# Fitting a nanobody to a DSBA-like thioredoxin domain

This site poses a problem of mixed chemistry: greasy side chains lie among acids, bases and amides on a largely helical surface. A binder must cover the nonpolar patches while satisfying the polar groups it shields from water. The target is a DSBA-like thioredoxin domain-containing protein from Chloroflexota, possibly one domain of it. Every structure and outcome here is predicted, and none is measured.

Target: MGTQNMKQVKIDIFADYACPFVFNAYMWLSKIKNHYGDNLNIKWKSFLLDTKDVNFDWKNPETLSSNRSLMSLIAAKAAKRQGEDLFQRYHDKLLISRNSQIKRIRLNDKPTLIRLANECDLDLNQFEVDLNSEQIIDEVSSDHNEAVNKFGIFGTPTFVFENGNSIYLKTFIPTEQNATKSFEHFLSISKDCSFIGEMKRPQPPWPSGYDV

Starting nanobody: QVQLVESGGGLVQAGGSLRLSCAASGRTSSIIIMGWFRQAPGKEREFVAAILLEVGITYYADSVKGRFTISRDNAKNTVYLQMNSLKPEDTAVYYCAASPSLGPTKRKPENYDYWGQGTQVTVSS

A model of the two together, with the target as the first chain:
Amino acid sequence: MGTQNMKQVKIDIFADYACPFVFNAYMWLSKIKNHYGDNLNIKWKSFLLDTKDVNFDWKNPETLSSNRSLMSLIAAKAAKRQGEDLFQRYHDKLLISRNSQIKRIRLNDKPTLIRLANECDLDLNQFEVDLNSEQIIDEVSSDHNEAVNKFGIFGTPTFVFENGNSIYLKTFIPTEQNATKSFEHFLSISKDCSFIGEMKRPQPPWPSGYDV
Amino acid sequence: QVQLVESGGGLVQAGGSLRLSCAASGRTSSIIIMGWFRQAPGKEREFVAAILLEVGITYYADSVKGRFTISRDNAKNTVYLQMNSLKPEDTAVYYCAASPSLGPTKRKPENYDYWGQGTQVTVSS
């Protein structure tokens, strides 16, 4: 019986909270955290699915109020200003609340985003200040522009590995028993097999979303 | 902030069934996960099962998989643990736990913020 050296796994994930496949990837990762412990390092980066043109105006007040998910990306960056632990709480809360089987939240509803911050014990005064910060908007647009200009990213979730390779992934949530082994296969193929440009399961039938 | 009250424990013969309940009150909107742990005399508290309340995703310890089922009734802020095919090895105090975050692992007691007082389950041979 051989043993493998456990190495650090560093991944940047470009994500939009509007994307159900971002939630599915988040749930896959949550099922493998126990196996990897501190050896799995995920950096969540912003990518806005609903951009209309090359000269998208990130700071236009009409854009901020009407875009389906931009305010939620800003809210996540605002939470990150209060530390990684509070960011992770807020990130979890956003994804879970957006994908609720009871009542899904709207990602552009500022009162809802503030309520979630309260439920995560964020400093609400600072959070509201940061929600209106042009510097925070710049952080969101910087992530998005990196995704597009450096990696050619067109959708979410997209995984970027430390060797610079990237893969756009549409998946459903594996069972806990399958989660770790399938993730290791995903890493081996997606990180190291750059000759594979695209794989797609033909439509339909598609498996259902949870625990398939 | 959040209070958890377990019920449903008792004495049962091997092969029997019990259903545990955990009712949450207080600041329940902050909770995203609830679960069950158990502690036999002289042993450490061990993970049994957990459920993500809003999305219904469940987790089980290998020792109970296929025999125990965790479920929730969000209208009552209550989770249940249906325990079937009980064995003497299942004898323990069962504790309800809850957390506002998913944490690095749902299987460790230190990742849960709130705890009930426990309910005794005794399985006679």

Numbering runs sequentially along each chain, not by an antibody scheme. All mutations are in the binder, and each mutant is built from and compared with the running best, which changes only where stated.

## CDR3 and CDR2 contacts

In CDR3, the L102 backbone hydrogen-bonds to target D92, while T105 packs against and hydrogen-bonds to target N34. What do L102W and T105Y do together?

Result: Predicted affinity is far lower, with no reliable pose. The large rings may crowd the interface, but neither can be blamed alone.

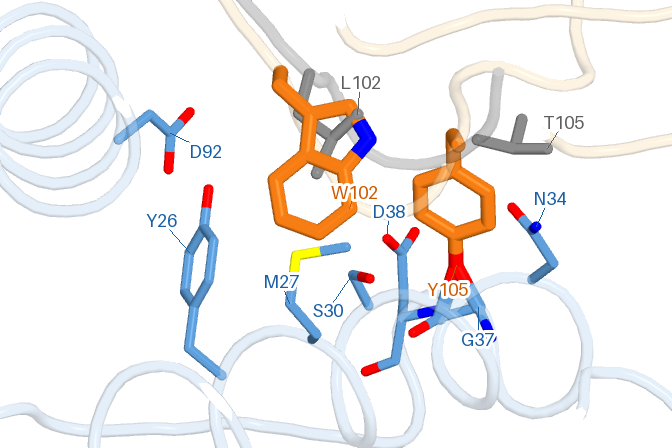
L102W and T105Y near target Y26, N34 and D92, with old side chains gray, new ones orange and target residues blue. Throughout, dashed lines are the polar contacts of just the one model drawn; some don't hold up in repeat predictions, and the text doesn't count them.

V55 in CDR2 rests on target F23 and N99, its backbone hydrogen-bonding to target Q101. How does V55N fare?

Result: Computed binding drops sharply, and the placement becomes uncertain. A polar amide is probably a poor substitute for valine against a phenyl ring.

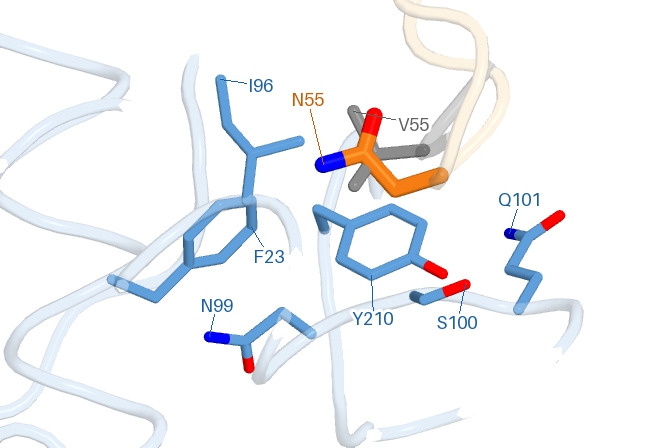
V55N with target F23, N99 and Q101.

What about L102I, at the position whose backbone bonds to target D92?

Result: Predicted affinity is about unchanged. Isoleucine packs on target Y26 without the D92 bond, while binder I32 and P104 gain contacts. The gains and loss may cancel.

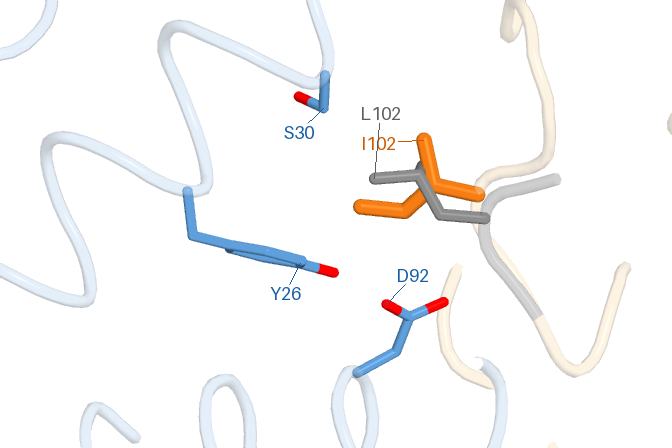
L102I with target Y26, S30 and D92.

## Contacts with charged residues

S29 in CDR1 hydrogen-bonds to target E119 and, through its backbone, to target K93. Y59 in CDR2 lies against target K31. What follows from S29D and Y59R?

Result: The pair is expected to hurt, and no dependable pose emerges. Each mutation could bring like charges together, aspartate near E119 and arginine near K31.

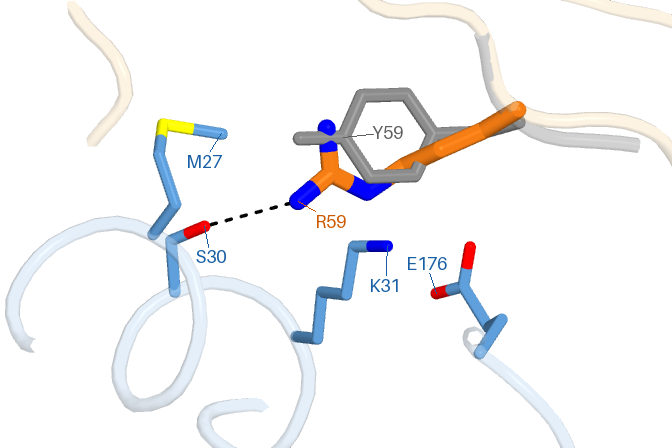
Y59R with target M27, S30, K31 and E176.

In CDR3, P100 only grazes target R89, and R107 forms a salt bridge with target E176. How do P100R and R107I change things?

Result: Predicted affinity is higher, and this mutant becomes the running best. R100 forms a salt bridge with target D121 and packs on R89 despite their like charges. I107 trades its bridge for packing on target N34. Either new contact could supply the gain.

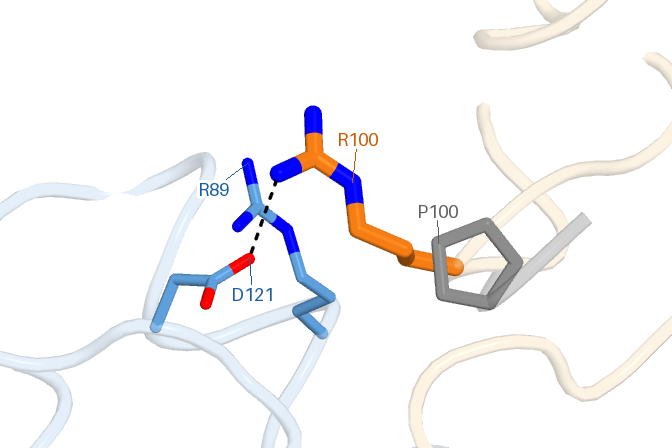
P100R with target R89 and D121.

## Across the three loops

E54 in CDR2 packs on target I96 and S100 and hydrogen-bonds to target S100 and Q101. Binder S29 contacts target K93 and E119, binder Y59 meets target K31, and binder L102 now touches target Y26 as well as D92. What is the effect of S29G, E54Y, Y59L and L102V?

Result: They are predicted to destabilize the complex greatly, leaving no trustworthy pose. With all three loops altered, the cause cannot be isolated.

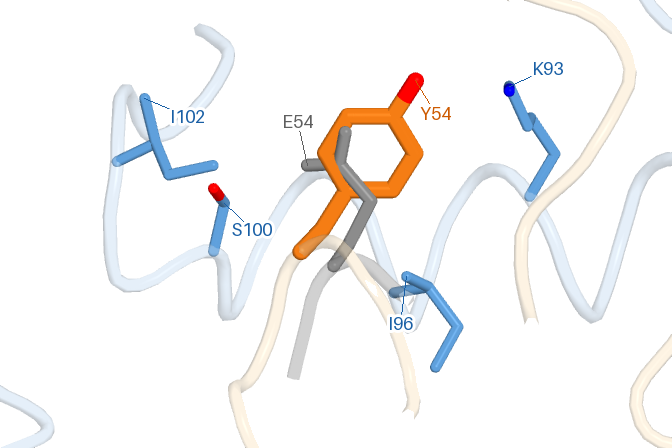
E54Y with target K93, I96, S100 and I102.

Binder V55 sits on target F23 and N99, and binder S101 on target R89. G56 and P104 just brush target Q101 and K33, respectively. How do V55F, G56N, S101H and P104G perform?

Result: Computed binding goes far down, without a settled pose. Phenylalanine may overfill the space at 55, though any of the mutations could be responsible.

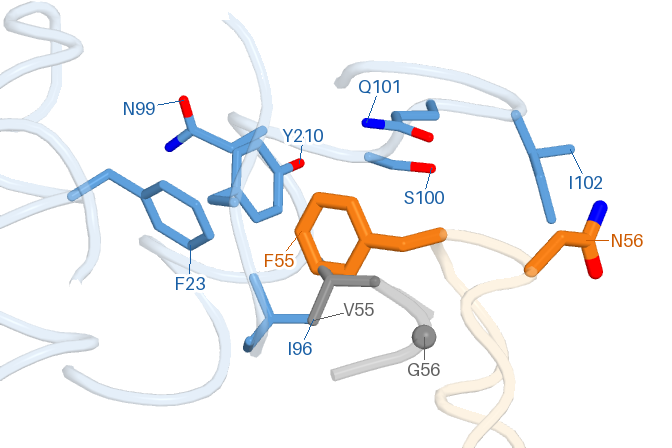
V55F and G56N with target F23, N99, Q101 and Y210.

G103 in CDR3 makes only glancing contact with target K33 and D92. What does G103K do?

Result: Computed binding holds about level. The lysine finds no lasting partner and probably faces solvent, while binder L102 adds packing on target S30.

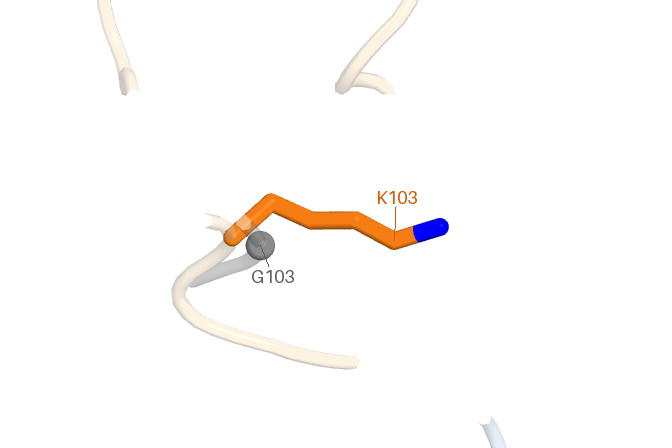
G103K, with no target residue near enough to draw.

Binder E54 bonds to target S100 and Q101, and binder L102 contacts target Y26 and D92. What happens with E54T and L102Y?

Result: Predicted affinity is much lower, and the binder's position is unresolved. Threonine may be too short to replace glutamate, or tyrosine may disturb CDR3.

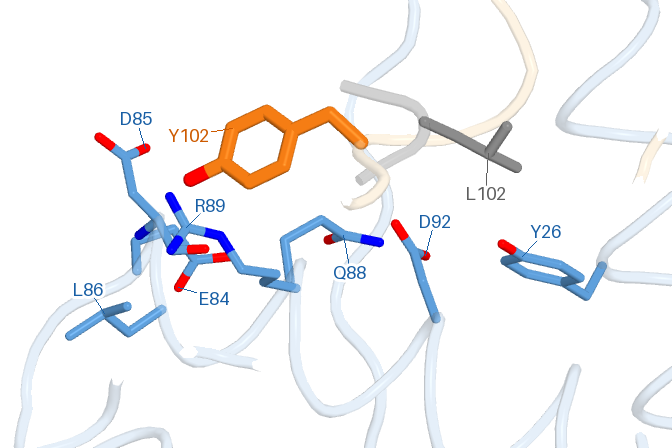
L102Y with target Y26, Q88, R89 and D92.

R27 in CDR1 forms a salt bridge with target D121 and hydrogen-bonds to the target N118 backbone. What if R27N accompanies L102Y, again at the Y26 and D92 contact?

Result: This combination is expected to hurt. Y102 packs on target Y26, S30 and I96 and hydrogen-bonds to S30, so a ring can fit here. However, N27 has no steady partner, and binder S29 loses its contacts. Weaker CDR1 anchoring plausibly outweighs the new packing.

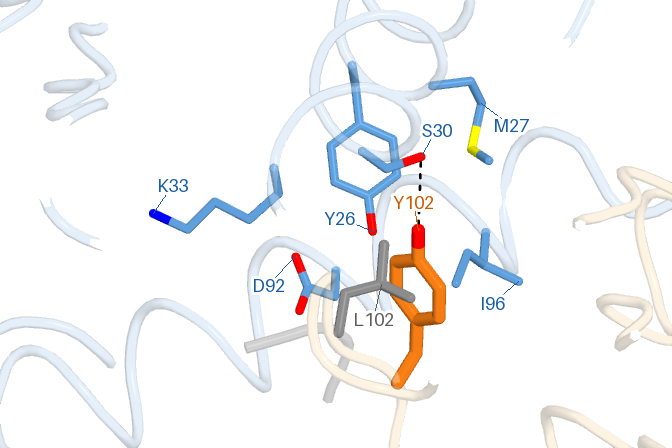
L102Y with target Y26, S30, D92 and I96.

I32 in CDR1 lies on target I96, and binder Y59 on target K31. How does the complex respond to I32Y and Y59N?

Result: Computed binding falls steeply, and the pose shifts. Y32 packs on target K93 and I96, N59 meets target V212, and binder R27 loses its bond to target N118. Added bulk at 32 or the lost ring at 59 may displace the binder.

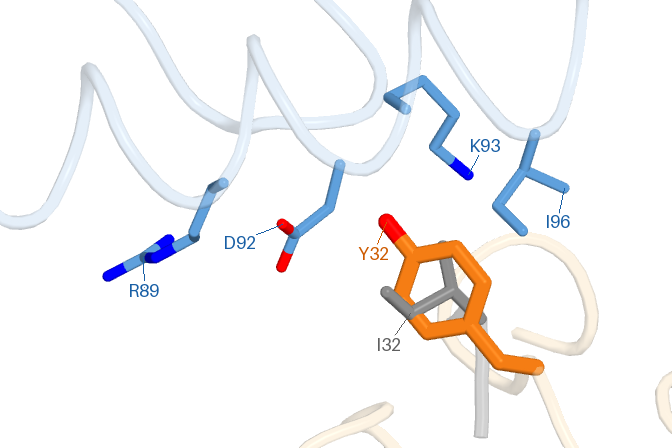
I32Y with target R89, D92, K93 and I96.

## The target's S100 loop and N34 helix

Binder E54 contacts target I96, S100 and Q101, while binder T105 now scarcely reaches target N34. What comes of E54Q and T105A?

Result: They are predicted to stabilize the complex, and both join the running best. Glutamine keeps all of glutamate's contacts, suggesting that the charge is unnecessary, and alanine still only skims N34. The contacts do not explain the gain.

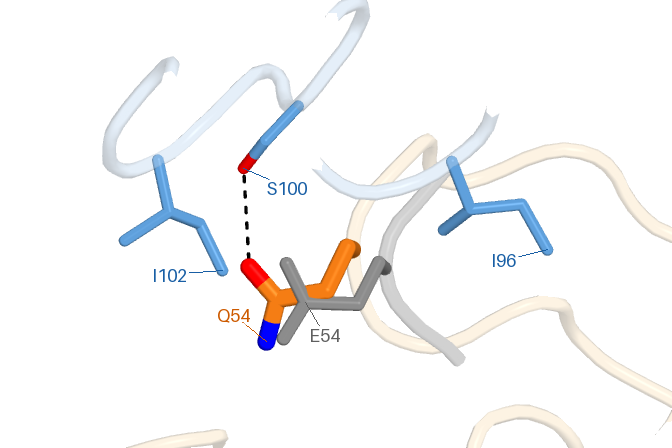
E54Q with target I96, S100 and I102.

K106 in CDR3 hydrogen-bonds to the target S30 backbone. How does K106F compare?

Result: Computed binding goes up, giving a new running best. F106 packs on target N34, and the backbones of binder F106 and I107 both hydrogen-bond to that residue. The loop probably seats better, and removing a positive charge near target K31 may also help.

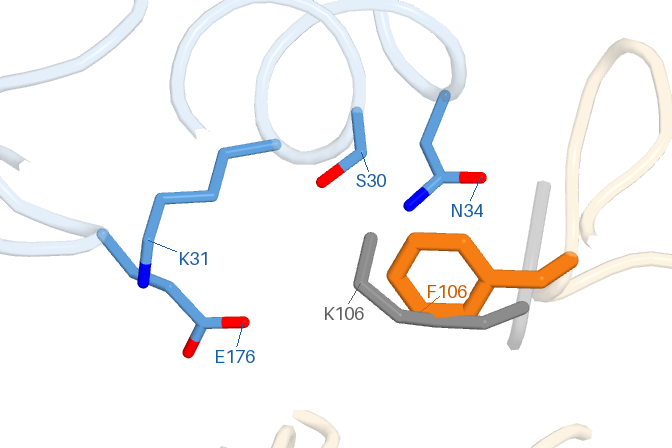
K106F with target S30, K31, N34 and E176.

## CDR3 beside the target's R89, D92 and K33

Binder S101 packs against target R89. What does S101T do?

Result: Predicted affinity is lower. Threonine hydrogen-bonds to target D92 but gives up the R89 packing, apparently an unfavorable trade in this loop.

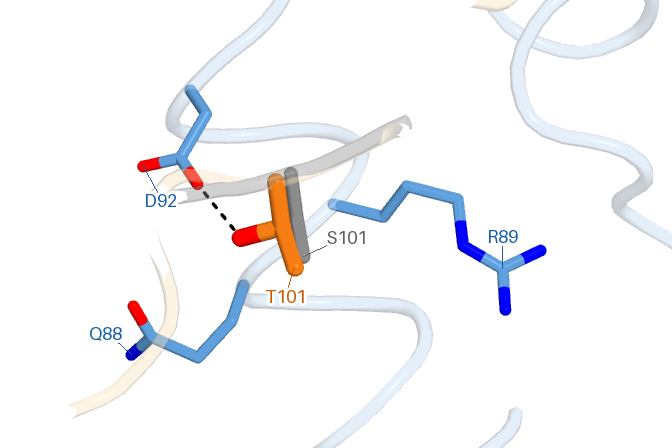
S101T with target Q88, R89 and D92.

Binder G56 lightly touches target Q101, and binder S101 still rests on target R89. What about G56L with S101K?

Result: The pair is predicted to destabilize the complex. K101 keeps the R89 packing and forms a salt bridge with target D85, but L56 adds little, and framework R72 loses its hydrogen bond to target Q101. An exposed salt bridge may be too weak to compensate.

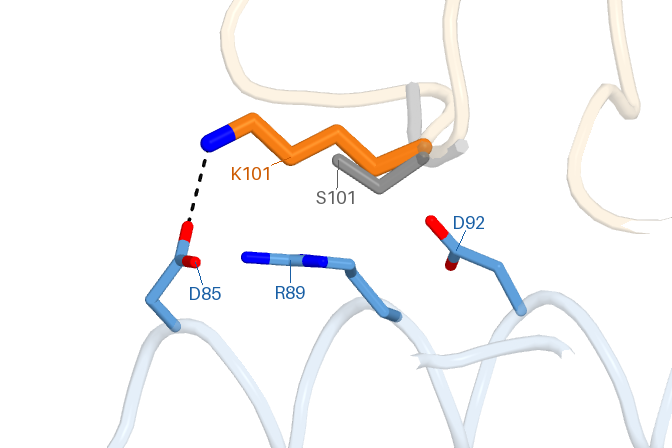
S101K with target D85, R89 and D92.

Binder G56 skims target Q101, and binder S101 packs on target R89. P104 grazes target K33 and N34, while F106 packs on and bonds to N34. What do G56P, S101T, P104L and F106V do together?

Result: They are expected to help, and all four enter the running best. P56 packs on target Q101 and Y210, although binder V55 loses its Q101 bond. T101 now holds both R89 and D92, which may explain why it is tolerated here. V106 keeps the backbone bond to N34, L104 makes little contact, and binder A105 gains packing on K33. No single mutation can be credited.

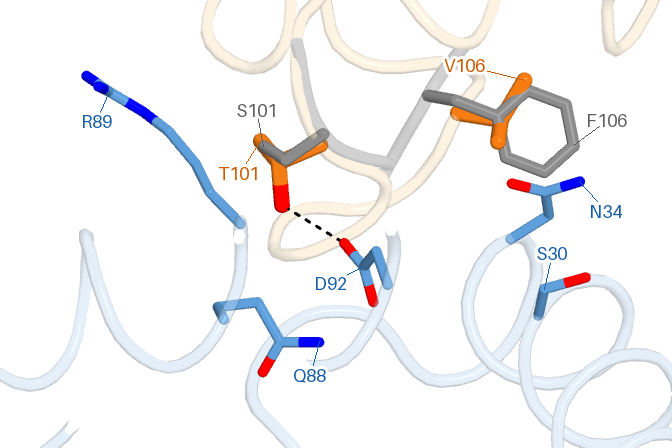
S101T and F106V with target S30, N34, R89 and D92.

## Loop backbones at the helical face

Binder I32 now packs on target D92, K93 and I96, while L53 in CDR2 has only faint contact with target I102. What is the effect of I32P and L53G?

Result: Predicted affinity is far lower, with no credible pose. Proline restricts the backbone and glycine loosens it, so either could distort its loop as well as remove packing.

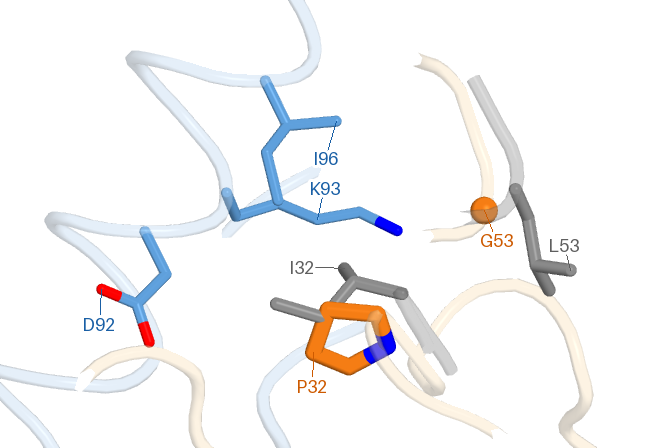
I32P and L53G with target D92, K93 and I96.

The backbone of binder G103 now hydrogen-bonds to target K33. How does G103K fare in this setting?

Result: Computed binding goes down. Lysine merely brushes target K33, D85 and D92, and the bond disappears. The mutation was probably neutral earlier because there was no such bond to lose.

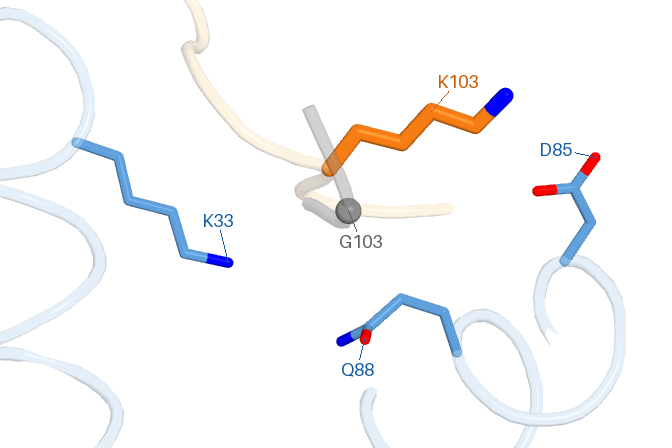
G103K with target K33, D85 and Q88.

## The whole interface

The overall best carries E54Q, G56P, P100R, S101T, P104L, T105A, K106V and R107I. Its predicted affinity is far higher than the starting nanobody's, and its interface is modelled with confidence.

Final nanobody: QVQLVESGGGLVQAGGSLRLSCAASGRTSSIIIMGWFRQAPGKEREFVAAILLQVPITYYADSVKGRFTISRDNAKNTVYLQMNSLKPEDTAVYYCAASRTLGLAVIKPENYDYWGQGTQVTVSS

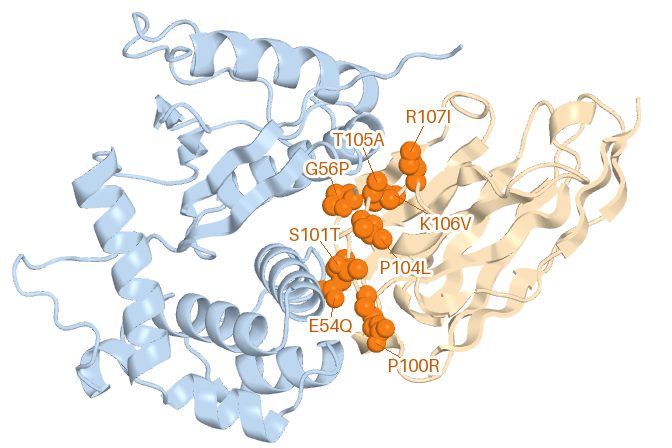
The final complex, with the target pale blue, the binder pale orange and side chains that differ from the start as orange spheres.

In CDR1, the predictions favor arginine at 27 for target D121, a small hydroxyl at 29 beside target E119, and isoleucine at 32 on target I96. In CDR2, they favor nonpolar residues at 52 and 55–57 over target F23, M27 and Y210, glutamine at 54 for the target's S100 loop, and tyrosine at 59 against target K31.

In CDR3, the favored pattern is arginine at 100 reaching target D121, serine or threonine at 101 that keeps contact with target R89, and leucine or isoleucine at 102 by target Y26. Glycine at 103 and nonpolar residues at 105–107 accompany backbone hydrogen bonds to target K33 and N34.

The clearest things to avoid are asparagine at 55 and lysine at 103 once that backbone is bonded. Combined mutants also argue, less directly, against rings at 32, 54 and 102 and against placing like charges at 29 and 59.